# Reading an antibody interface with AdhR

The target is the bacterial aldehyde stress transcriptional regulator AdhR: MNIAQVAKQFGLTAATLRYYERVGLIPPVKRKESGIRDYDEEDIKWIEFIKCMRNAGLSIEALIEYTTLFTEGDRTVEARKNILADERQRLIEKRKEIDDTIKRLDTKIDDYDGKLRENEAKLKSRPKTESLHG

The starting antibody Fv, numbered sequentially along each chain: VH: QVQLVQSGAEVKKPGASVKVSCKGSGYSIKYSFIHWVRQAPGQRLEWIGEIVPSTGDTKYNQKFKGRVTLTVDISASTAYMELSSLRSEDTAVYYCARLSVGPTDTLFMIWGQGTLVTVSS VL: DVVMTQSPLSLPVTPGEPASISCRSSQSAEIIEGEQQLNWYLQKPGQSPQLLIYGASNPASGVPDRFSGSGSGTDFTLKISRVEAEDVGVYYCMQSNPLQSTFGQGTKVEIK

Structure prediction before any mutation:
Amino acid sequence: MNIAQVAKQFGLTAATLRYYERVGLIPPVKRKESGIRDYDEEDIKWIEFIKCMRNAGLSIEALIEYTTLFTEGDRTVEARKNILADERQRLIEKRKEIDDTIKRLDTKIDDYDGKLRENEAKLKSRPKTESLHG
Amino acid sequence: QVQLVQSGAEVKKPGASVKVSCKGSGYSIKYSFIHWVRQAPGQRLEWIGEIVPSTGDTKYNQKFKGRVTLTVDISASTAYMELSSLRSEDTAVYYCARLSVGPTDTLFMIWGQGTLVTVSS
Amino acid sequence: DVVMTQSPLSLPVTPGEPASISCRSSQSAEIIEGEQQLNWYLQKPGQSPQLLIYGASNPASGVPDRFSGSGSGTDFTLKISRVEAEDVGVYYCMQSNPLQSTFGQGTKVEIK
């Protein structure tokens, strides 16, 4: 497949795919005699993995390190597992921050509701204007 | 906060060399492209070159071939641009810029504050 | 040598109205595997440049939806659908080829 086809398949741009290769996020892609990139099945699996992990929130830095270690072979399996575990922990901590923020918003929403009801009570408790009687 | 902080202004004589530093904070520069661009007073922007810190690969504007050298120190998270055989025409503000991708995998670029290099006799 | 010509060079605008900037290259923009090598940058007053559009039509990360790029070959356009006060500055197009990248003269956008 050429780069335009791959970009379309994954919702990326050609520039992003060239960036991926140049920074080491994916291994080098073979070229045809014309110089045009020719993505094979293994290249597609790599891009799919990277896109999936990026969508899940894993950092570019961690994934580049993972790819580098992968190309060094089976002696790096434990190191690669540790990279994924660290990224998982980072995502758990991020989730907790989001949860805490949501709880703070809940409190402010409740306070707003309380202030609105308090203000309404003050309006209802205002002294009545004098009736026109005699 | 992601920042690129460049070294301070320099005054040089013709024929000398200058080395401008560009330090990244908040992110490693290893996993990005570093571009260098300059802007002479009142003039348009001019691209100098790029370096890929992880591989050391460089690409230079032909205009500067032989006079410019781009390097990186990964451990210091710092990129350098050295321009030799300075001429008065090299008086400009020199910028570094970091190119990477954002969360949606579109290109993302941040720029240093610029370094004024003045070449005068 | 590639010559990049922008039009207009000065563009006074009213906030809320659209704006359009043209960029013409003396040579067809390089196409790397289907992508034209034409970018747009904004340099706000007193600031460093920032990337707006890459590959003729792709917004960079964090760029507001009001910015769009189009064009092919030698003629390219940057459009701002509704100009905001923060959009003032000098806009540059840039074409890349294997030997160098070349910027246009710049278009100064200012509030009229």

Every structure and outcome here is a computer prediction, with no laboratory measurement behind it.

## Heavy-chain CDR-H1 and CDR-H2

Problem 1. Heavy-chain Ser54 grazes target Arg22. Does S54R leave predicted binding increased, decreased or unchanged?

Solution. About unchanged. The arginine rests against target Val23 and hydrogen-bonds to its backbone, but heavy-chain Phe33 loses contact with target Tyr19 and Val23, perhaps cancelling the gain. Only improvements carry forward, so the start remains the running best.

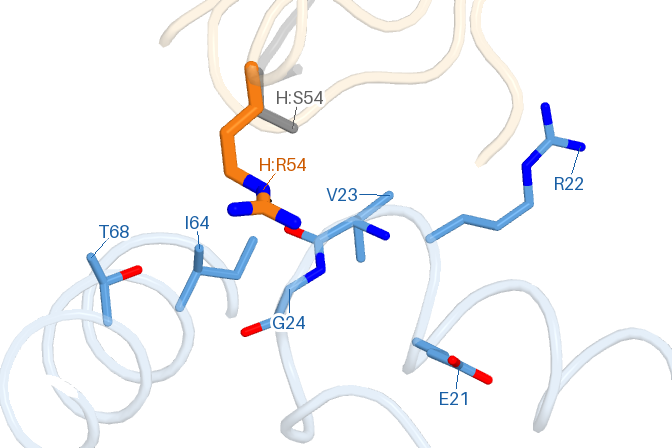
Heavy-chain S54R, with the old side chain gray, the new one orange and target residues, including Arg22 and Val23, blue. Here and below, any dashes link polar atoms that lie close in one sampled model; a bond that most other predictions lack is treated as absent in the text.

Problem 2. Heavy-chain Phe33 lies against target Tyr19, Arg22 and Val23. Is the F33I variant predicted to out-bind the running best?

Solution. Yes, and the swap is kept. Isoleucine still touches target Tyr19 and Arg22 but gives up Val23. With no contact added, a better fit for the smaller, branched side chain is one possible explanation.

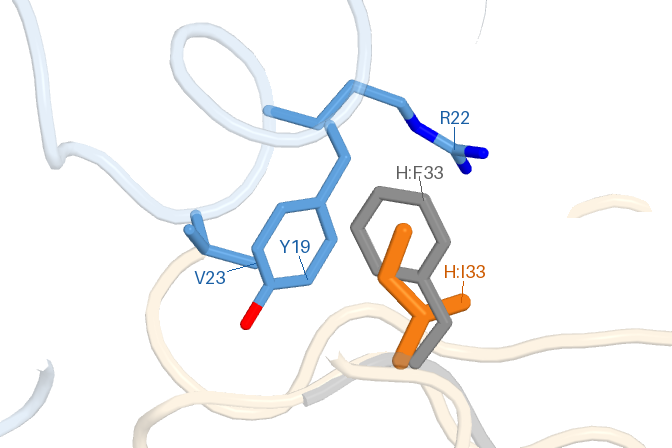
Heavy-chain F33I beside target Tyr19, Arg22 and Val23.

Problem 3. Heavy-chain Tyr31 touches target Glu61 and Ile64 and makes a backbone hydrogen bond to Tyr19. Up, down or flat: predicted binding after Y31F?

Solution. Down. Phenylalanine keeps those contacts, so they do not explain the drop. The hydroxyl it lacks may suit this acidic patch.

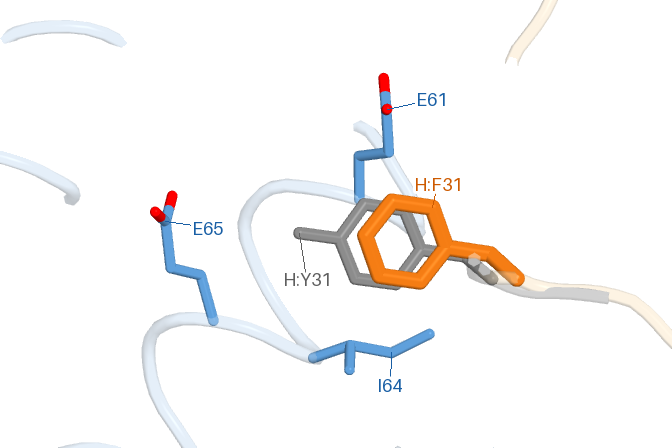
Heavy-chain Y31F beside target Glu61, Ile64 and Glu65.

## Heavy-chain CDR-H3

Problem 4. Heavy-chain Pro103 only brushes target Arg54. Is predicted binding preserved, improved or reduced following P103W?

Solution. Reduced. Tryptophan makes no better contact, while heavy-chain Tyr31 and Ser100 lose their links to target Tyr19. Proline's rigid ring may help shape the loop.

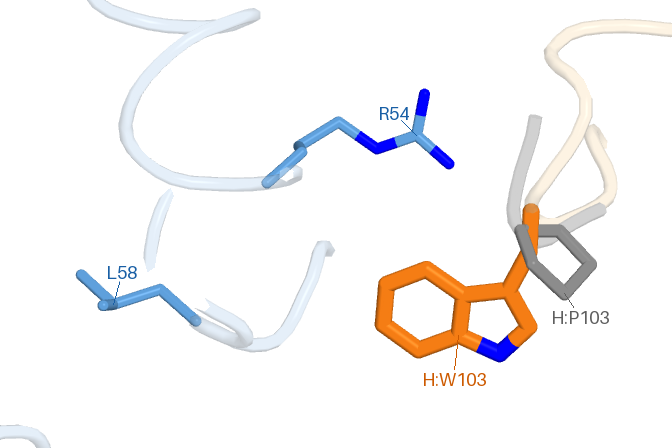
Heavy-chain P103W near target Arg54 and Leu58.

Problem 5. Heavy-chain Met109 has no consistent contact with AdhR. Classify predicted binding after M109E as increased, decreased or unchanged.

Solution. Decreased. Glutamate does not engage the target either, yet contacts around target Tyr19 and Tyr20 shift. A charge replacing a hydrophobic side chain may disturb the loop's base.

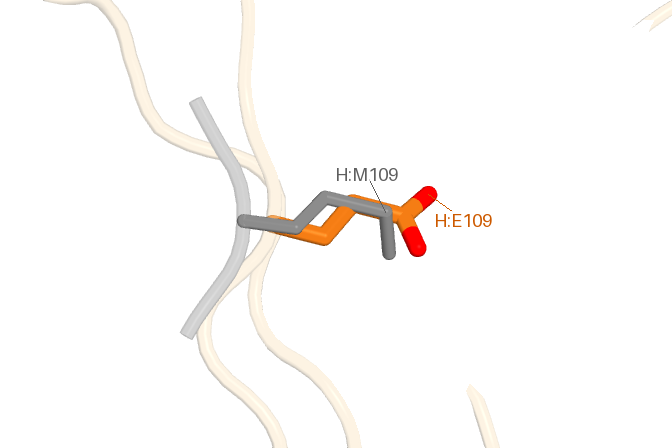
Heavy-chain M109E, with no target residue near enough to draw.

Problem 6. Heavy-chain Asp105 forms a salt bridge with target Arg54, touches and hydrogen-bonds to Tyr20, and makes a backbone hydrogen bond to Thr16. Is D105Y expected to out-bind the running best?

Solution. No, it falls far short. Tyrosine keeps the backbone bond, meets target Leu12 and Arg54, and hydrogen-bonds to Asn55. These contacts apparently cannot replace the salt bridge and the Tyr20 bond. Heavy-chain Gly102 also loses its backbone bond to target Arg54.

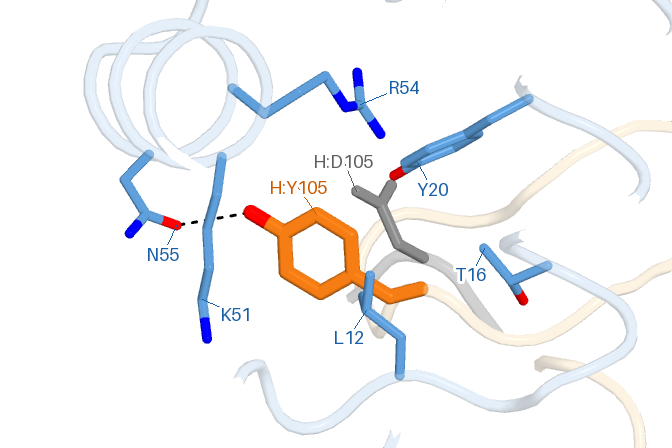
Heavy-chain D105Y among target Leu12, Thr16, Tyr20, Arg54 and Asn55.

Problem 7. Heavy-chain D105V puts a compact side chain where aspartate meets target Thr16, Tyr20 and Arg54. Is predicted binding up, down or flat?

Solution. Far down, and no reliable bound arrangement emerges. Valine is close to aspartate in size, which suggests that charge and hydrogen bonding are what matter.

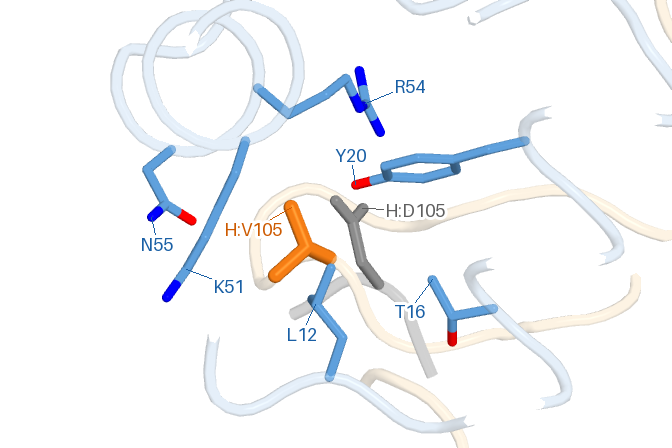
Heavy-chain D105V with target Thr16, Tyr20, Lys51 and Arg54.

Problem 8. This step returns to heavy-chain Pro103, at the fringe of target Arg54. Does P103V preserve, improve or reduce predicted binding?

Solution. It reduces it. Valine also just skims target Arg54, and heavy-chain Asp105 trades packing against target Tyr20 for a salt bridge with Lys51. Both a small and a large replacement lose ground, pointing to proline's backbone constraint.

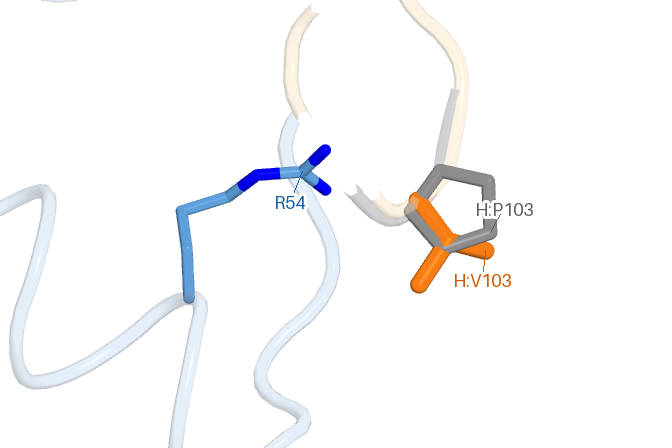
Heavy-chain P103V near target Arg54.

Problem 9. Heavy-chain D105W offers a broad ring in place of aspartate's bonds to target Thr16, Tyr20 and Arg54. Can it beat the running best in predicted binding?

Solution. No, it falls far short, and its placement on AdhR is uncertain. Like tyrosine and valine, tryptophan lacks the carboxylate this site seems to need.

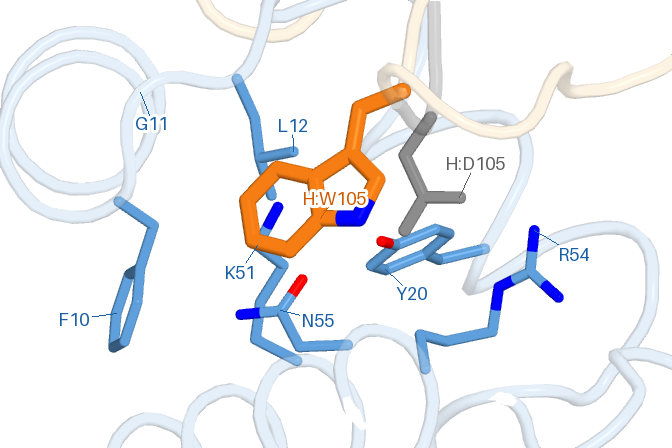
Heavy-chain D105W laid onto the earlier design's pose, with target Leu12, Tyr20, Lys51 and Arg54.

## Across the heavy-chain loops

Problem 10. Heavy-chain Ser28 makes no lasting target contact. Is predicted binding increased, decreased or unchanged by S28R?

Solution. About unchanged, so serine stays. Although target Glu65 is nearby, the arginine finds no stable partner, which probably explains the tie.

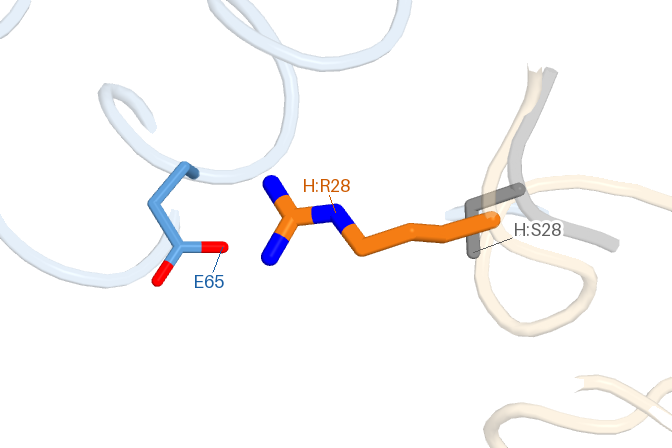
Heavy-chain S28R near target Glu65.

Problem 11. Heavy-chain Glu50 forms a salt bridge with target Arg22. Up, down or flat: computed binding after E50Y?

Solution. Down. Tyrosine hardly reaches that arginine. Aromatic rings can stack against arginine, but here nothing seems to repay the lost charge pair.

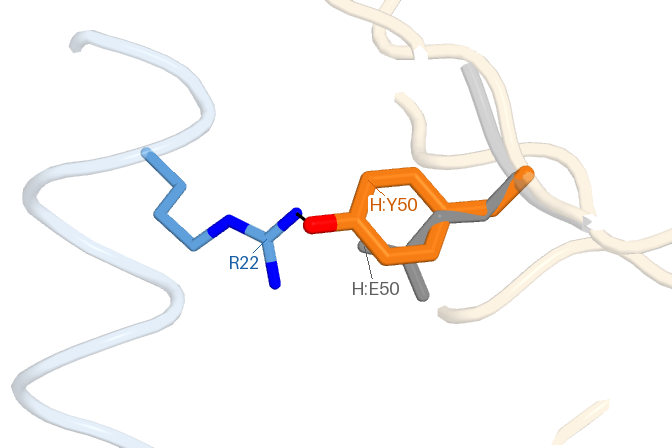
Heavy-chain E50Y beside target Arg22.

Problem 12. Heavy-chain Ser100 sits against target Tyr19. Is modelled binding preserved, improved or reduced following S100D?

Solution. Roughly preserved, and the swap is set aside. Aspartate makes only glancing contact with target Tyr19, and heavy-chain Tyr31 loses its bond there. In possible compensation, heavy-chain Leu99 meets that ring and heavy-chain Asp105 pairs with target Lys51.

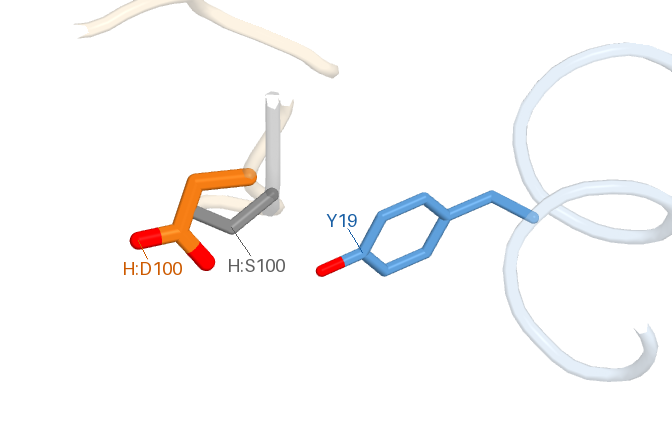
Heavy-chain S100D beside target Tyr19.

Problem 13. Heavy-chain Leu99 lightly touches target Tyr19. Is the L99F variant predicted to out-bind the running best?

Solution. No, it falls far short. Phenylalanine gains packing and a backbone hydrogen bond with target Tyr19, but heavy-chain Ser100 and Asp105 lose their packing against target Tyr19 and Tyr20, respectively. The larger ring may push the loop out of position.

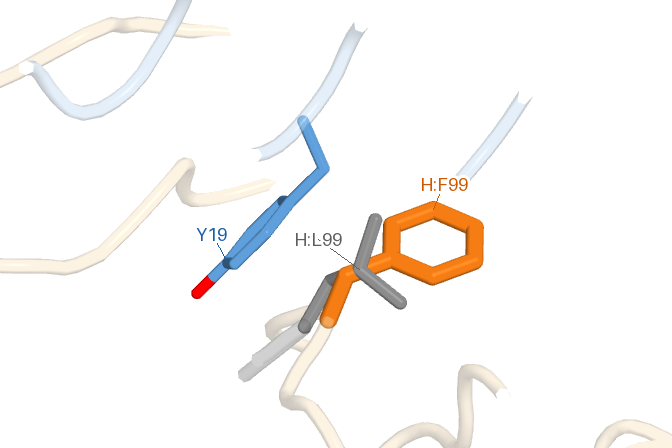
Heavy-chain L99F beside target Tyr19.

Problem 14. With heavy-chain F33I in place, heavy-chain Ser54 grazes target Val23. Classify predicted binding after S54R in this setting: increased, decreased or unchanged?

Solution. Increased, and the swap is kept. The arginine settles against target Gly24, while heavy-chain Ile33 loses touch with target Tyr19. Only F33I distinguishes this from step 1, so the smaller side chain may let the arginine sit more favorably.

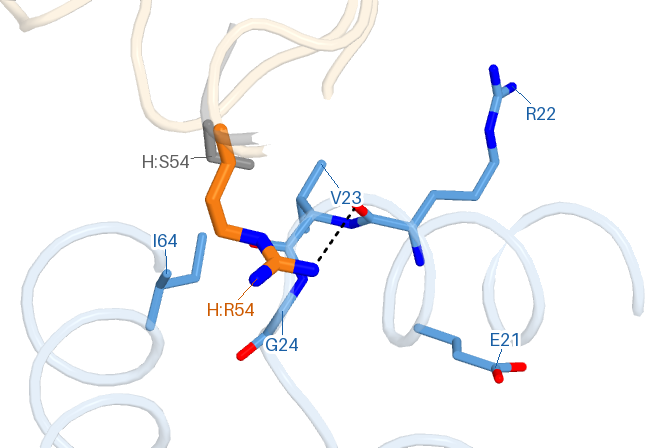
Heavy-chain S54R near target Arg22, Val23, Gly24 and Ile64.

## Light-chain CDR-L1

Problem 15. Light-chain Ile31 has no regular partner on AdhR. Up, down or flat: predicted binding after I31D?

Solution. Up, and the swap joins the running best. The aspartate forms a salt bridge with target Arg18, as does light-chain Glu33. Light-chain Ile32 moves from target Arg18 to Gly35, and light-chain Glu35 trades target Ala15 for packing against Arg18. Gathering acids around that positive charge likely explains the gain.

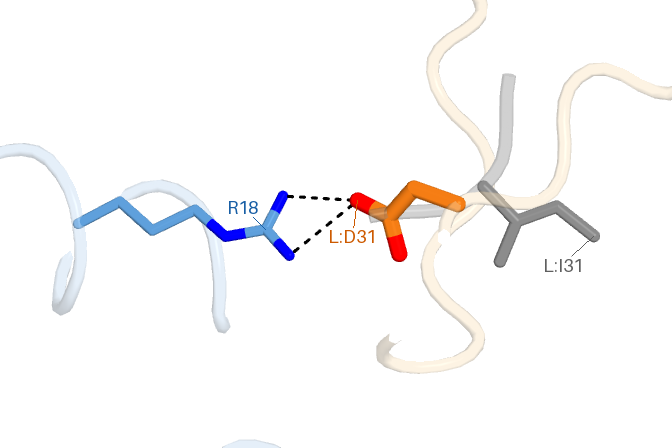
Light-chain I31D beside target Arg18.

Problem 16. Light-chain Glu33 touches target Ile3, Ile36 and Arg37, forms salt bridges with Arg18 and Arg37, and hydrogen-bonds to the Arg37 backbone. Is predicted binding preserved, improved or reduced following E33W?

Solution. Greatly reduced. Tryptophan lies against target Asn2, Ile3 and Ile36, but both salt bridges and the hydrogen bond disappear. Nonpolar contact seems a poor substitute for that network.

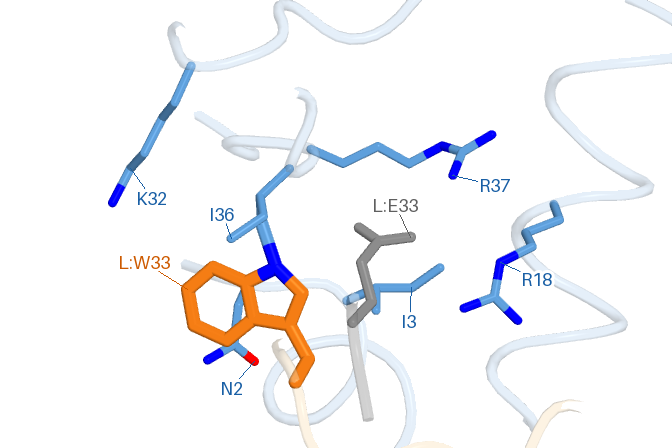
Light-chain E33W among target Asn2, Ile3, Arg18, Ile36 and Arg37.

## The whole interface

The best design combines heavy-chain F33I and S54R with light-chain I31D. Its predicted binding is far better than the start's, and its interface is modelled with confidence.

Its sequence: VH: QVQLVQSGAEVKKPGASVKVSCKGSGYSIKYSIIHWVRQAPGQRLEWIGEIVPRTGDTKYNQKFKGRVTLTVDISASTAYMELSSLRSEDTAVYYCARLSVGPTDTLFMIWGQGTLVTVSS VL: DVVMTQSPLSLPVTPGEPASISCRSSQSAEDIEGEQQLNWYLQKPGQSPQLLIYGASNPASGVPDRFSGSGSGTDFTLKISRVEAEDVGVYYCMQSNPLQSTFGQGTKVEIK

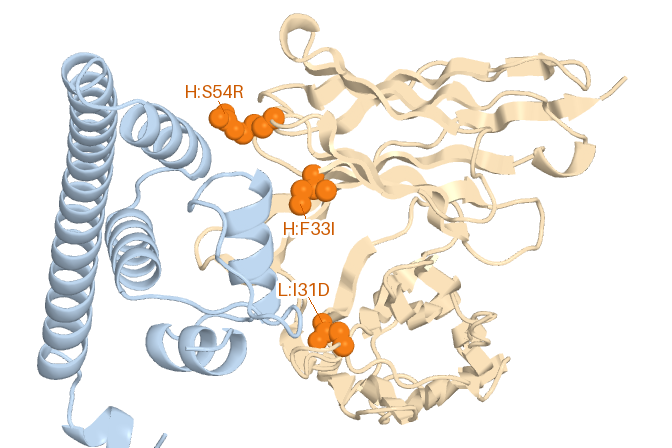
The final complex, with AdhR pale blue, the antibody pale orange and the side chains that differ from the start as orange spheres.

The predictions favor acidic side chains facing AdhR's arginines: heavy-chain Asp105 at target Arg54, heavy-chain Glu50 at target Arg22, light-chain Asp31 at target Arg18, and light-chain Glu33 between target Arg18 and Arg37. Of the acids replaced, heavy-chain Asp105 and light-chain Glu33 are the costliest to lose.

On the heavy chain, they also favor isoleucine over phenylalanine at position 33 and, alongside it, arginine at 54, which in the final model touches target Ile64 and hydrogen-bonds to Thr68. Heavy-chain Tyr31 does better with its hydroxyl and, in that model, hydrogen-bonds to target Glu65.

The predictions argue against trading salt bridges for aromatic bulk, and against treating residues with little target contact as free to change. Heavy-chain Leu99, Pro103 and Met109 outperform every replacement tried, probably because they hold CDR-H3 in shape against target Tyr19, Tyr20 and Arg54.